# A helical minibinder against large ribosomal subunit protein bL17c

The binder covers a surface of large ribosomal subunit protein bL17c formed mainly by β-strands and adjoining loops, where nonpolar side chains lie among charged ones. It has 76 residues, arranged as two helices joined by a loop. All structures and binding outcomes described here are computed, not measured.

Target sequence: MNHGISGRKFGRYSGHRKSLLVNLAKELIEHEQIITTVYKAKDIRPVVEKLVTLAKRGDLHSRRRALSFFYNDEVIVSKLFDKLAPRYNQRNGGYLRIIKAGFRKGDCAPIAVIEFVDRDITAKKGRVVPNQVQSNIAE

Starting binder sequence: QSFKEKLFKEMDAFQKEMRDFLKKYLEGGEFSEEQEKEYEKWEKEHNKLEKMYEEYQKQREKEKKKKKKKKKKKKQ

Each trial makes one or more substitutions in the baseline, the best design up to that point, and is compared with it.

## Around target F103 and C108

Trial 1 makes L49F in helix 2, where the leucine rests against target F103. We would expect this variant to bind on par with the baseline, which is retained. The new phenylalanine meets the same residue, so pairing aromatic rings appears to add little here.

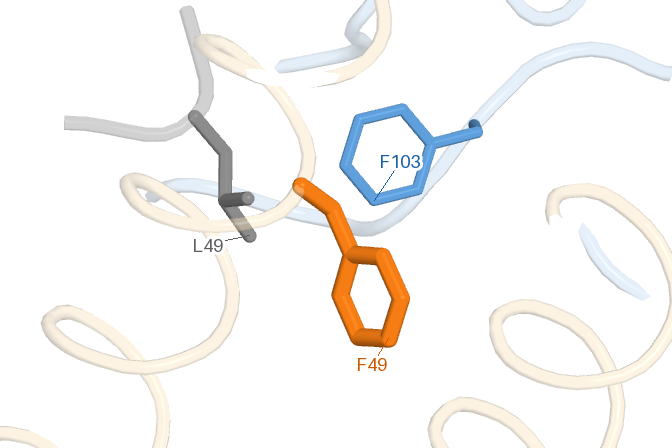
Binder substitution L49F beside target F103, with the old side chain in gray, the new one in orange and the target in blue. The close-ups each come from a single predicted structure, whose polar contacts are dashed; the text counts only contacts that most of the models share.

Trial 2 combines H46Y, E50D and Y53V in helix 2. Binder H46 and Y53 hydrogen-bond to the backbone of target G102 and D107, respectively, binder E50 forms a salt bridge with target K100, and each touches target P110. The combination is predicted to hinder binding severely and is discarded. The variant cannot be placed reliably, so its contacts are unknown. Enlarging one side chain while shortening its neighbors may spoil the fit of this helical face.

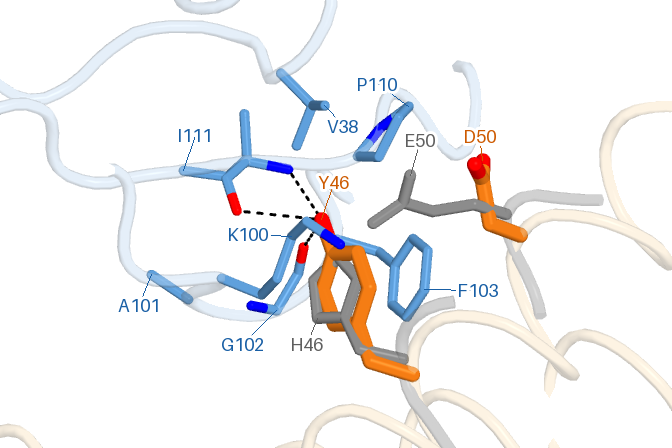
H46Y and E50D near target V38, K100, G102, F103 and P110.

Trial 3 makes Q15M in helix 1. The glutamine lies against target G102 and F103 and hydrogen-bonds to the latter's backbone. On this prediction, Q15M would leave binding essentially unchanged, and the baseline stands. Methionine cannot form that bond, but it keeps the packing and reaches target I137, which may compensate.

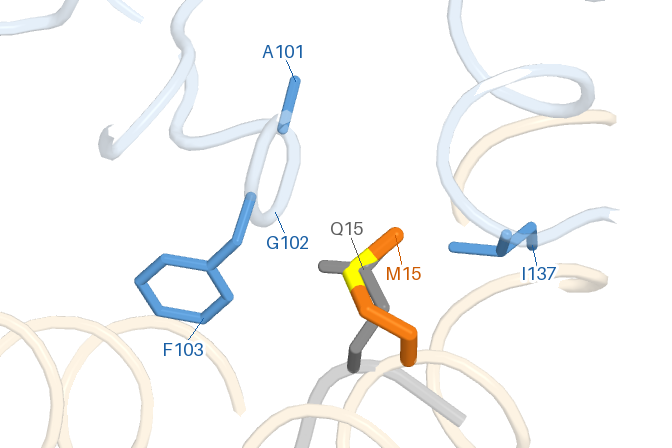
Q15M with target A101, G102, F103 and I137.

Trial 4 joins F8M in helix 1 with E36D and Y53F in helix 2. Binder F8 touches target C108, and binder E36 has no persistent partner. Binder Y53 covers target C108, A109 and P110 while bonding to the D107 backbone. The predicted effect on binding is neutral, and the set is not kept. Binder M8 and F53 contact only target C108, D36 stays free, and E50 shifts its packing from target V38 and K100 to F103. New contacts from binder R19 to target I137 and E139 may offset the loss of the tyrosine's hydrogen bond.

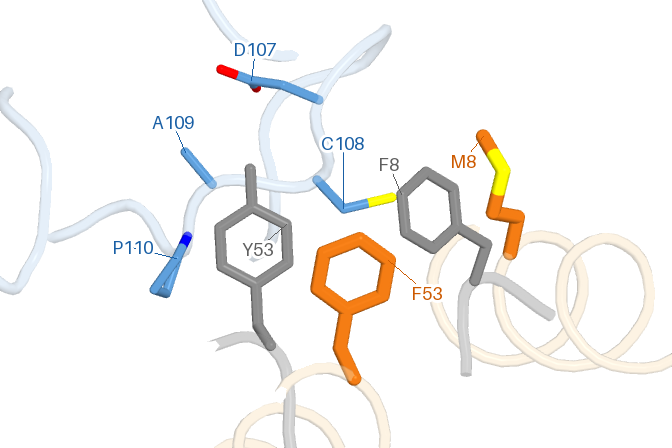
Y53F and F8M with target D107, C108, A109 and P110.

Trial 5 pairs F8A with L49V, shortening side chains that touch target C108 and F103, respectively. We would expect weaker binding than the baseline's, so neither is adopted. Binder V49 still reaches target F103, but A8 has no lasting contact, and binder E50 shifts as in trial 4. Lost nonpolar contact with target C108 is a plausible cause, although the valine may contribute.

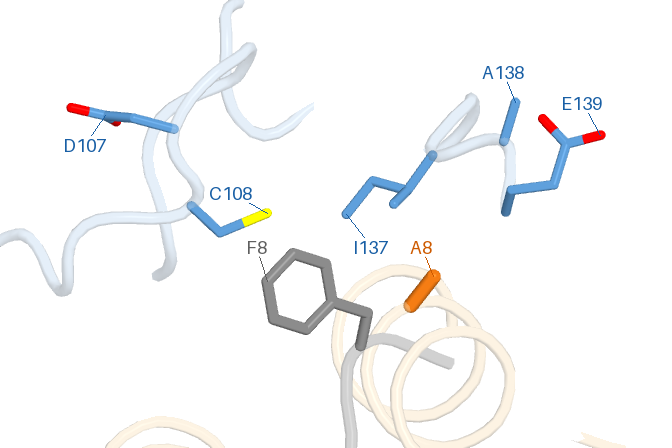
F8A with target D107, C108 and I137 to E139.

## Along the strands and their flanking loops

Trial 6 combines L26A and E27L, at the end of helix 1, with E50M. Binder L26 sits against target I35 and V113 and makes a backbone hydrogen bond with target K124, which binder E27 grazes. Binder E50 pairs with target K100. In the model, these substitutions hinder binding, and they are dropped. Binder A26 and L27 only brush the target near R119 and P130, while M50 lies against target V38, F103 and P110. Losing the leucine's packing or the original salt bridge probably outweighs new polar links from binder E43 to target K100 and from binder E54 to target Y39.

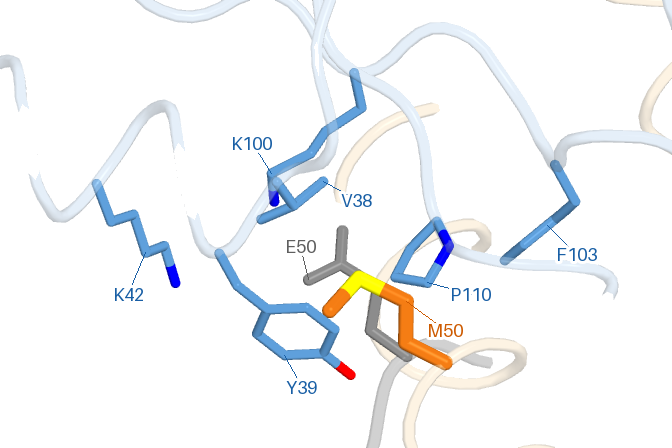
E50M with target V38, Y39, K100, F103 and P110.

Trial 7 makes M11Y, L26D and Y53K. Binder M11, in helix 1, touches target F103 and C108; L26 covers target I35 and V113; and Y53 lies along target D107 to P110. On this prediction, the set would make binding much weaker, and it is rejected. No dependable bound arrangement emerges. Placing charges at largely nonpolar contacts is a likely penalty, though it cannot be separated from the added bulk of the tyrosine.

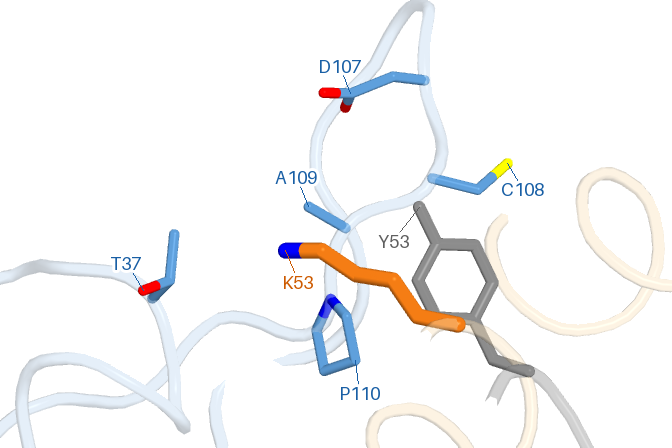
Y53K, overlaid on the baseline's pose, with target T37 and D107 to P110.

Trial 8 makes L22F in helix 1, where the leucine contacts target A101. Judged against the baseline, the computed effect is neutral, and leucine stays. The ring finds no additional partner, which may explain why its size brings no benefit. Binder R19 also comes close to the similarly charged target K105.

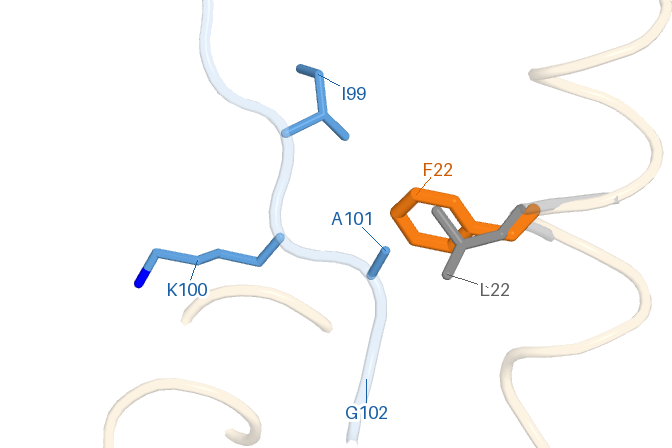
L22F with target I99, K100, A101 and G102.

Trial 9 combines Q15N and R19N, a turn apart in helix 1. Binder Q15 contacts target G102 and F103, bonding to the F103 backbone, whereas binder R19 has no stable partner. We would expect this variant to bind more strongly, and it becomes the baseline. Binder N15 keeps the bond and the contact with target F103, and N19 just reaches target P130. A shorter amide may hold the bond with less loss of flexibility, or removing arginine may ease repulsion near target K105. The trial does not distinguish these explanations.

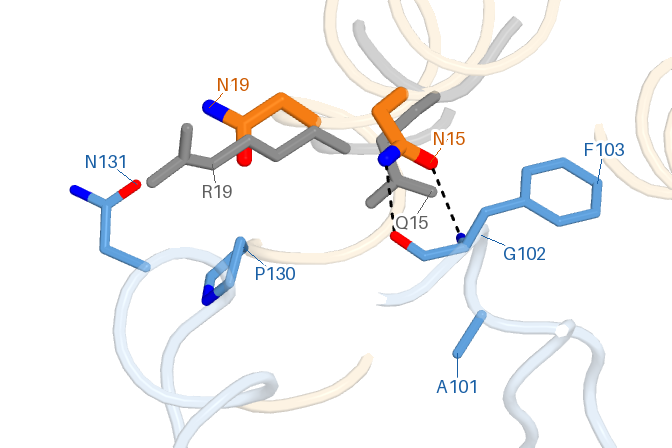
Q15N and R19N with target G102, F103 and P130.

Trial 10 pairs F8Y with L26F. In the current baseline, binder F8 touches target D107 and C108, and binder L26 retains its backbone hydrogen bond with target K124. The pair is predicted to hinder binding and is set aside. Binder Y8 contacts only target C108, F26 meets target V113 without the backbone bond, and M18 gains contact with target K100. The rigid ring at position 26 may displace the helix end, though the hydroxyl at position 8 could also carry a cost.

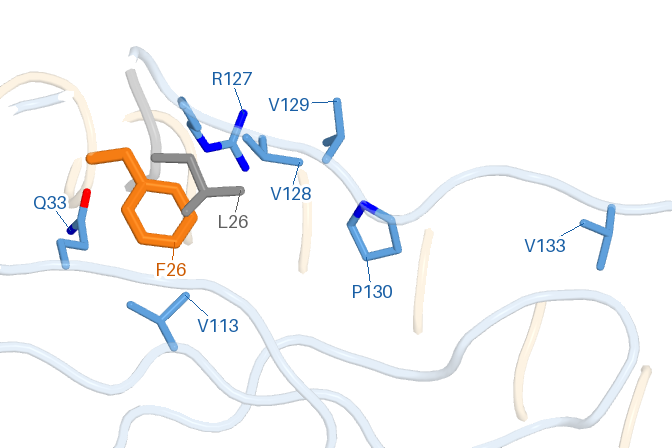
L26F with target Q33, V113, V129, P130 and V133.

## The target segment from I99 to P110

Trial 11 makes L49I, replacing the leucine beside target F103. On this prediction, binding would be about the same, so the baseline is unchanged. Isoleucine preserves the contact while others rearrange: binder L26 and G29 gain backbone hydrogen bonds with target R119 and R97, for example, and binder Y25 slips off target I99. Together with L49F, this suggests that position 49 accepts several large nonpolar shapes.

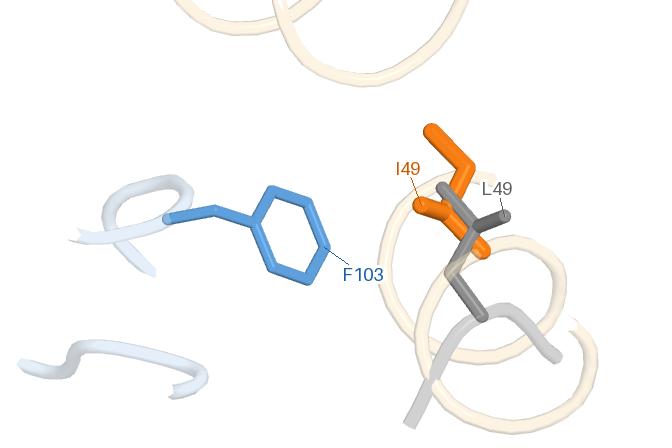
L49I beside target F103.

Trial 12 combines F14L, Y53W and K75N. Binder F14, in helix 1, rests on target G102 and F103; Y53 lies along target D107 to P110; and K75, at the tail of helix 2, makes no sustained contact. The predicted effect on binding is an improvement, and all three substitutions enter the baseline. Binder L14 only skims target F103, N75 remains free, and L26 regains target V113. Binder W53 lacks the tyrosine's hydrogen bond in this model but spans target C108, P110 and Y39. The broader indole ring is a plausible source of the gain, although it is not tested alone.

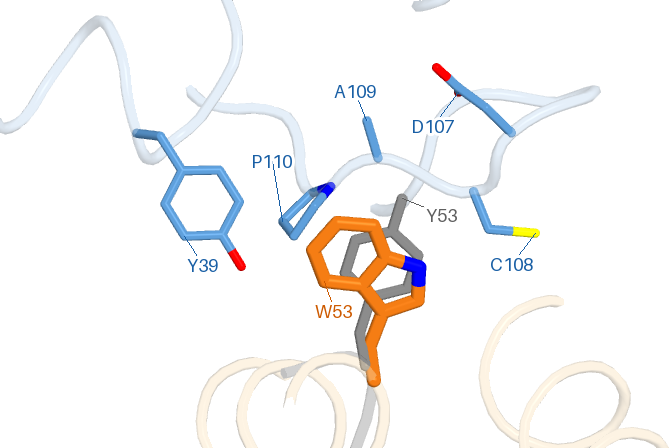
Y53W with target Y39 and D107 to P110.

Trial 13 makes L14E and M18F in helix 1 and F31T in the connecting loop. Binder L14 lightly touches target F103, M18 grazes target K100 and G102, and F31 lies against target I99. We would expect far weaker binding than the baseline's, and the variant is discarded. Binder E14 and F18 make only marginal contact, and T31 loses target I99. In helix 2, binder H46 loses target P110, while W42 gains target K100 and G102. A carboxylate beside target F103, the missing loop ring or disturbed packing between the helices could each contribute.

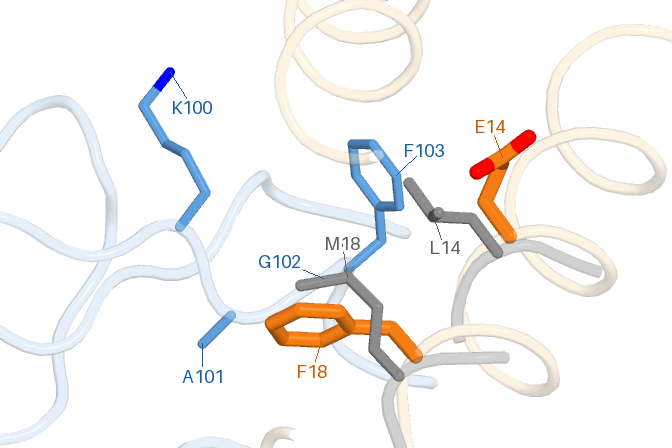
M18F and L14E with target K100, A101, G102 and F103.

Trial 14 pairs D12E with L22I in helix 1. Binder D12 has no consistent partner, and L22 touches target A101 and I137. The pair is modelled as binding-neutral and is not carried forward. Binder E12 remains unengaged, and I22 keeps only target A101. Binder W53 gains target D107 as E50 loses target F103. Both substitutions preserve side-chain character, which probably limits their effect.

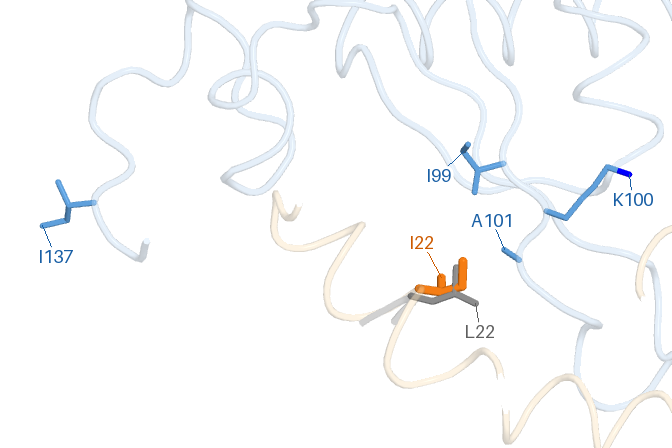
L22I with target I99, K100, A101 and I137.

Trial 15 makes N47D in helix 2, where the asparagine hydrogen-bonds to target K100. On this prediction, N47D would make no appreciable difference to binding, and asparagine is retained. The aspartate forms a salt bridge with the same lysine. Its attraction may be cancelled by the cost of shedding water, or by the nearby negative charge of binder E50.

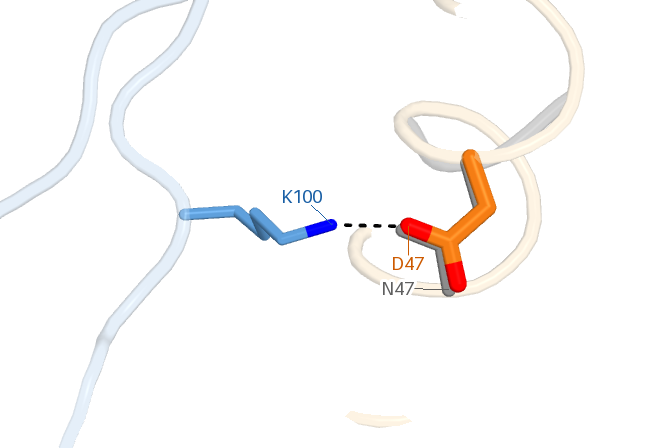
N47D beside target K100.

Trial 16 makes M11S in helix 1, where the methionine lies against target F103 and C108. Judged against the baseline, the computed effect is an improvement, and the substitution is kept. Serine still touches target F103, while binder L7 now reaches target C108, binder F8 reaches target D107, and binder Y39 settles against target K100. The smaller side chain may let its neighbors seat more closely on the target loop.

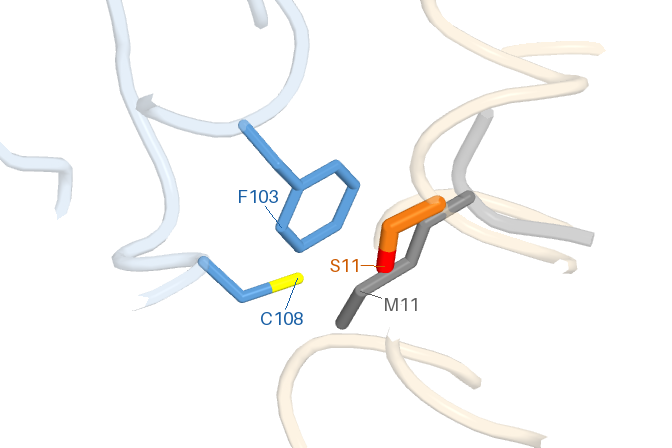
M11S with target F103 and C108.

## The interface as a whole

The best design is the trial 16 variant, which carries M11S, F14L, Q15N, R19N, Y53W and K75N. It is predicted to bind far more strongly than the starting design, and its interface is modelled with confidence.

Final binder sequence: QSFKEKLFKESDALNKEMNDFLKKYLEGGEFSEEQEKEYEKWEKEHNKLEKMWEEYQKQREKEKKKKKKKKKKKNQ

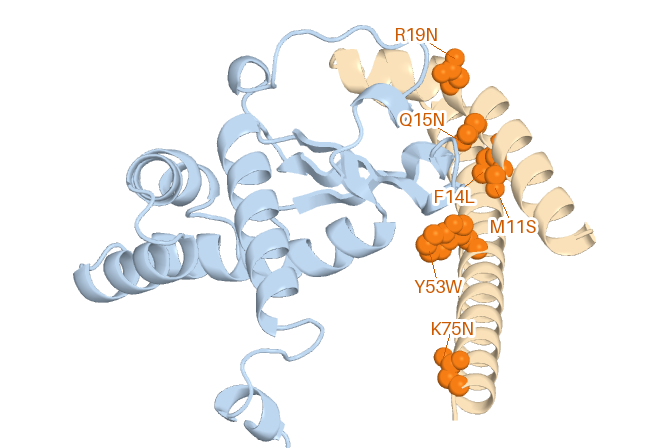
The final complex, with the target in pale blue, the binder in pale orange and side chains that differ from the start as orange spheres.

The predictions favor a binder that combines nonpolar packing with hydrogen bonds to the target's exposed backbone. In the final model, binder N15, Y39 and H46 bond to the backbone of target F103, K100 and G102, respectively. Binder W53 bonds to the backbone of target D107 and C108 while covering target Y39, A109 and P110. Binder N47 and E50 supply an amide and a carboxylate for target K100, and binder E54 bonds to target Y39. Near the binder's loop, Y25 bonds to target R97 and E115 and, with F31, covers target I99.

Around these contacts, the favored binder has a broad aromatic ring at position 53, leucine at 26, a small serine at 11 and short amides at 15 and 19. Positions 8, 22 and 49 appear to accept various sizeable nonpolar side chains, with no predicted gain from extra bulk at 22 or 49. The predictions disfavor charges at 14, 26 and 53, trimming the side chains at 8, 26 or 31, and changing 46, 50 and 53 together as in trial 2. These cautions, like all the gains except M11S, come from combined substitutions, so their assignment to individual positions remains an inference.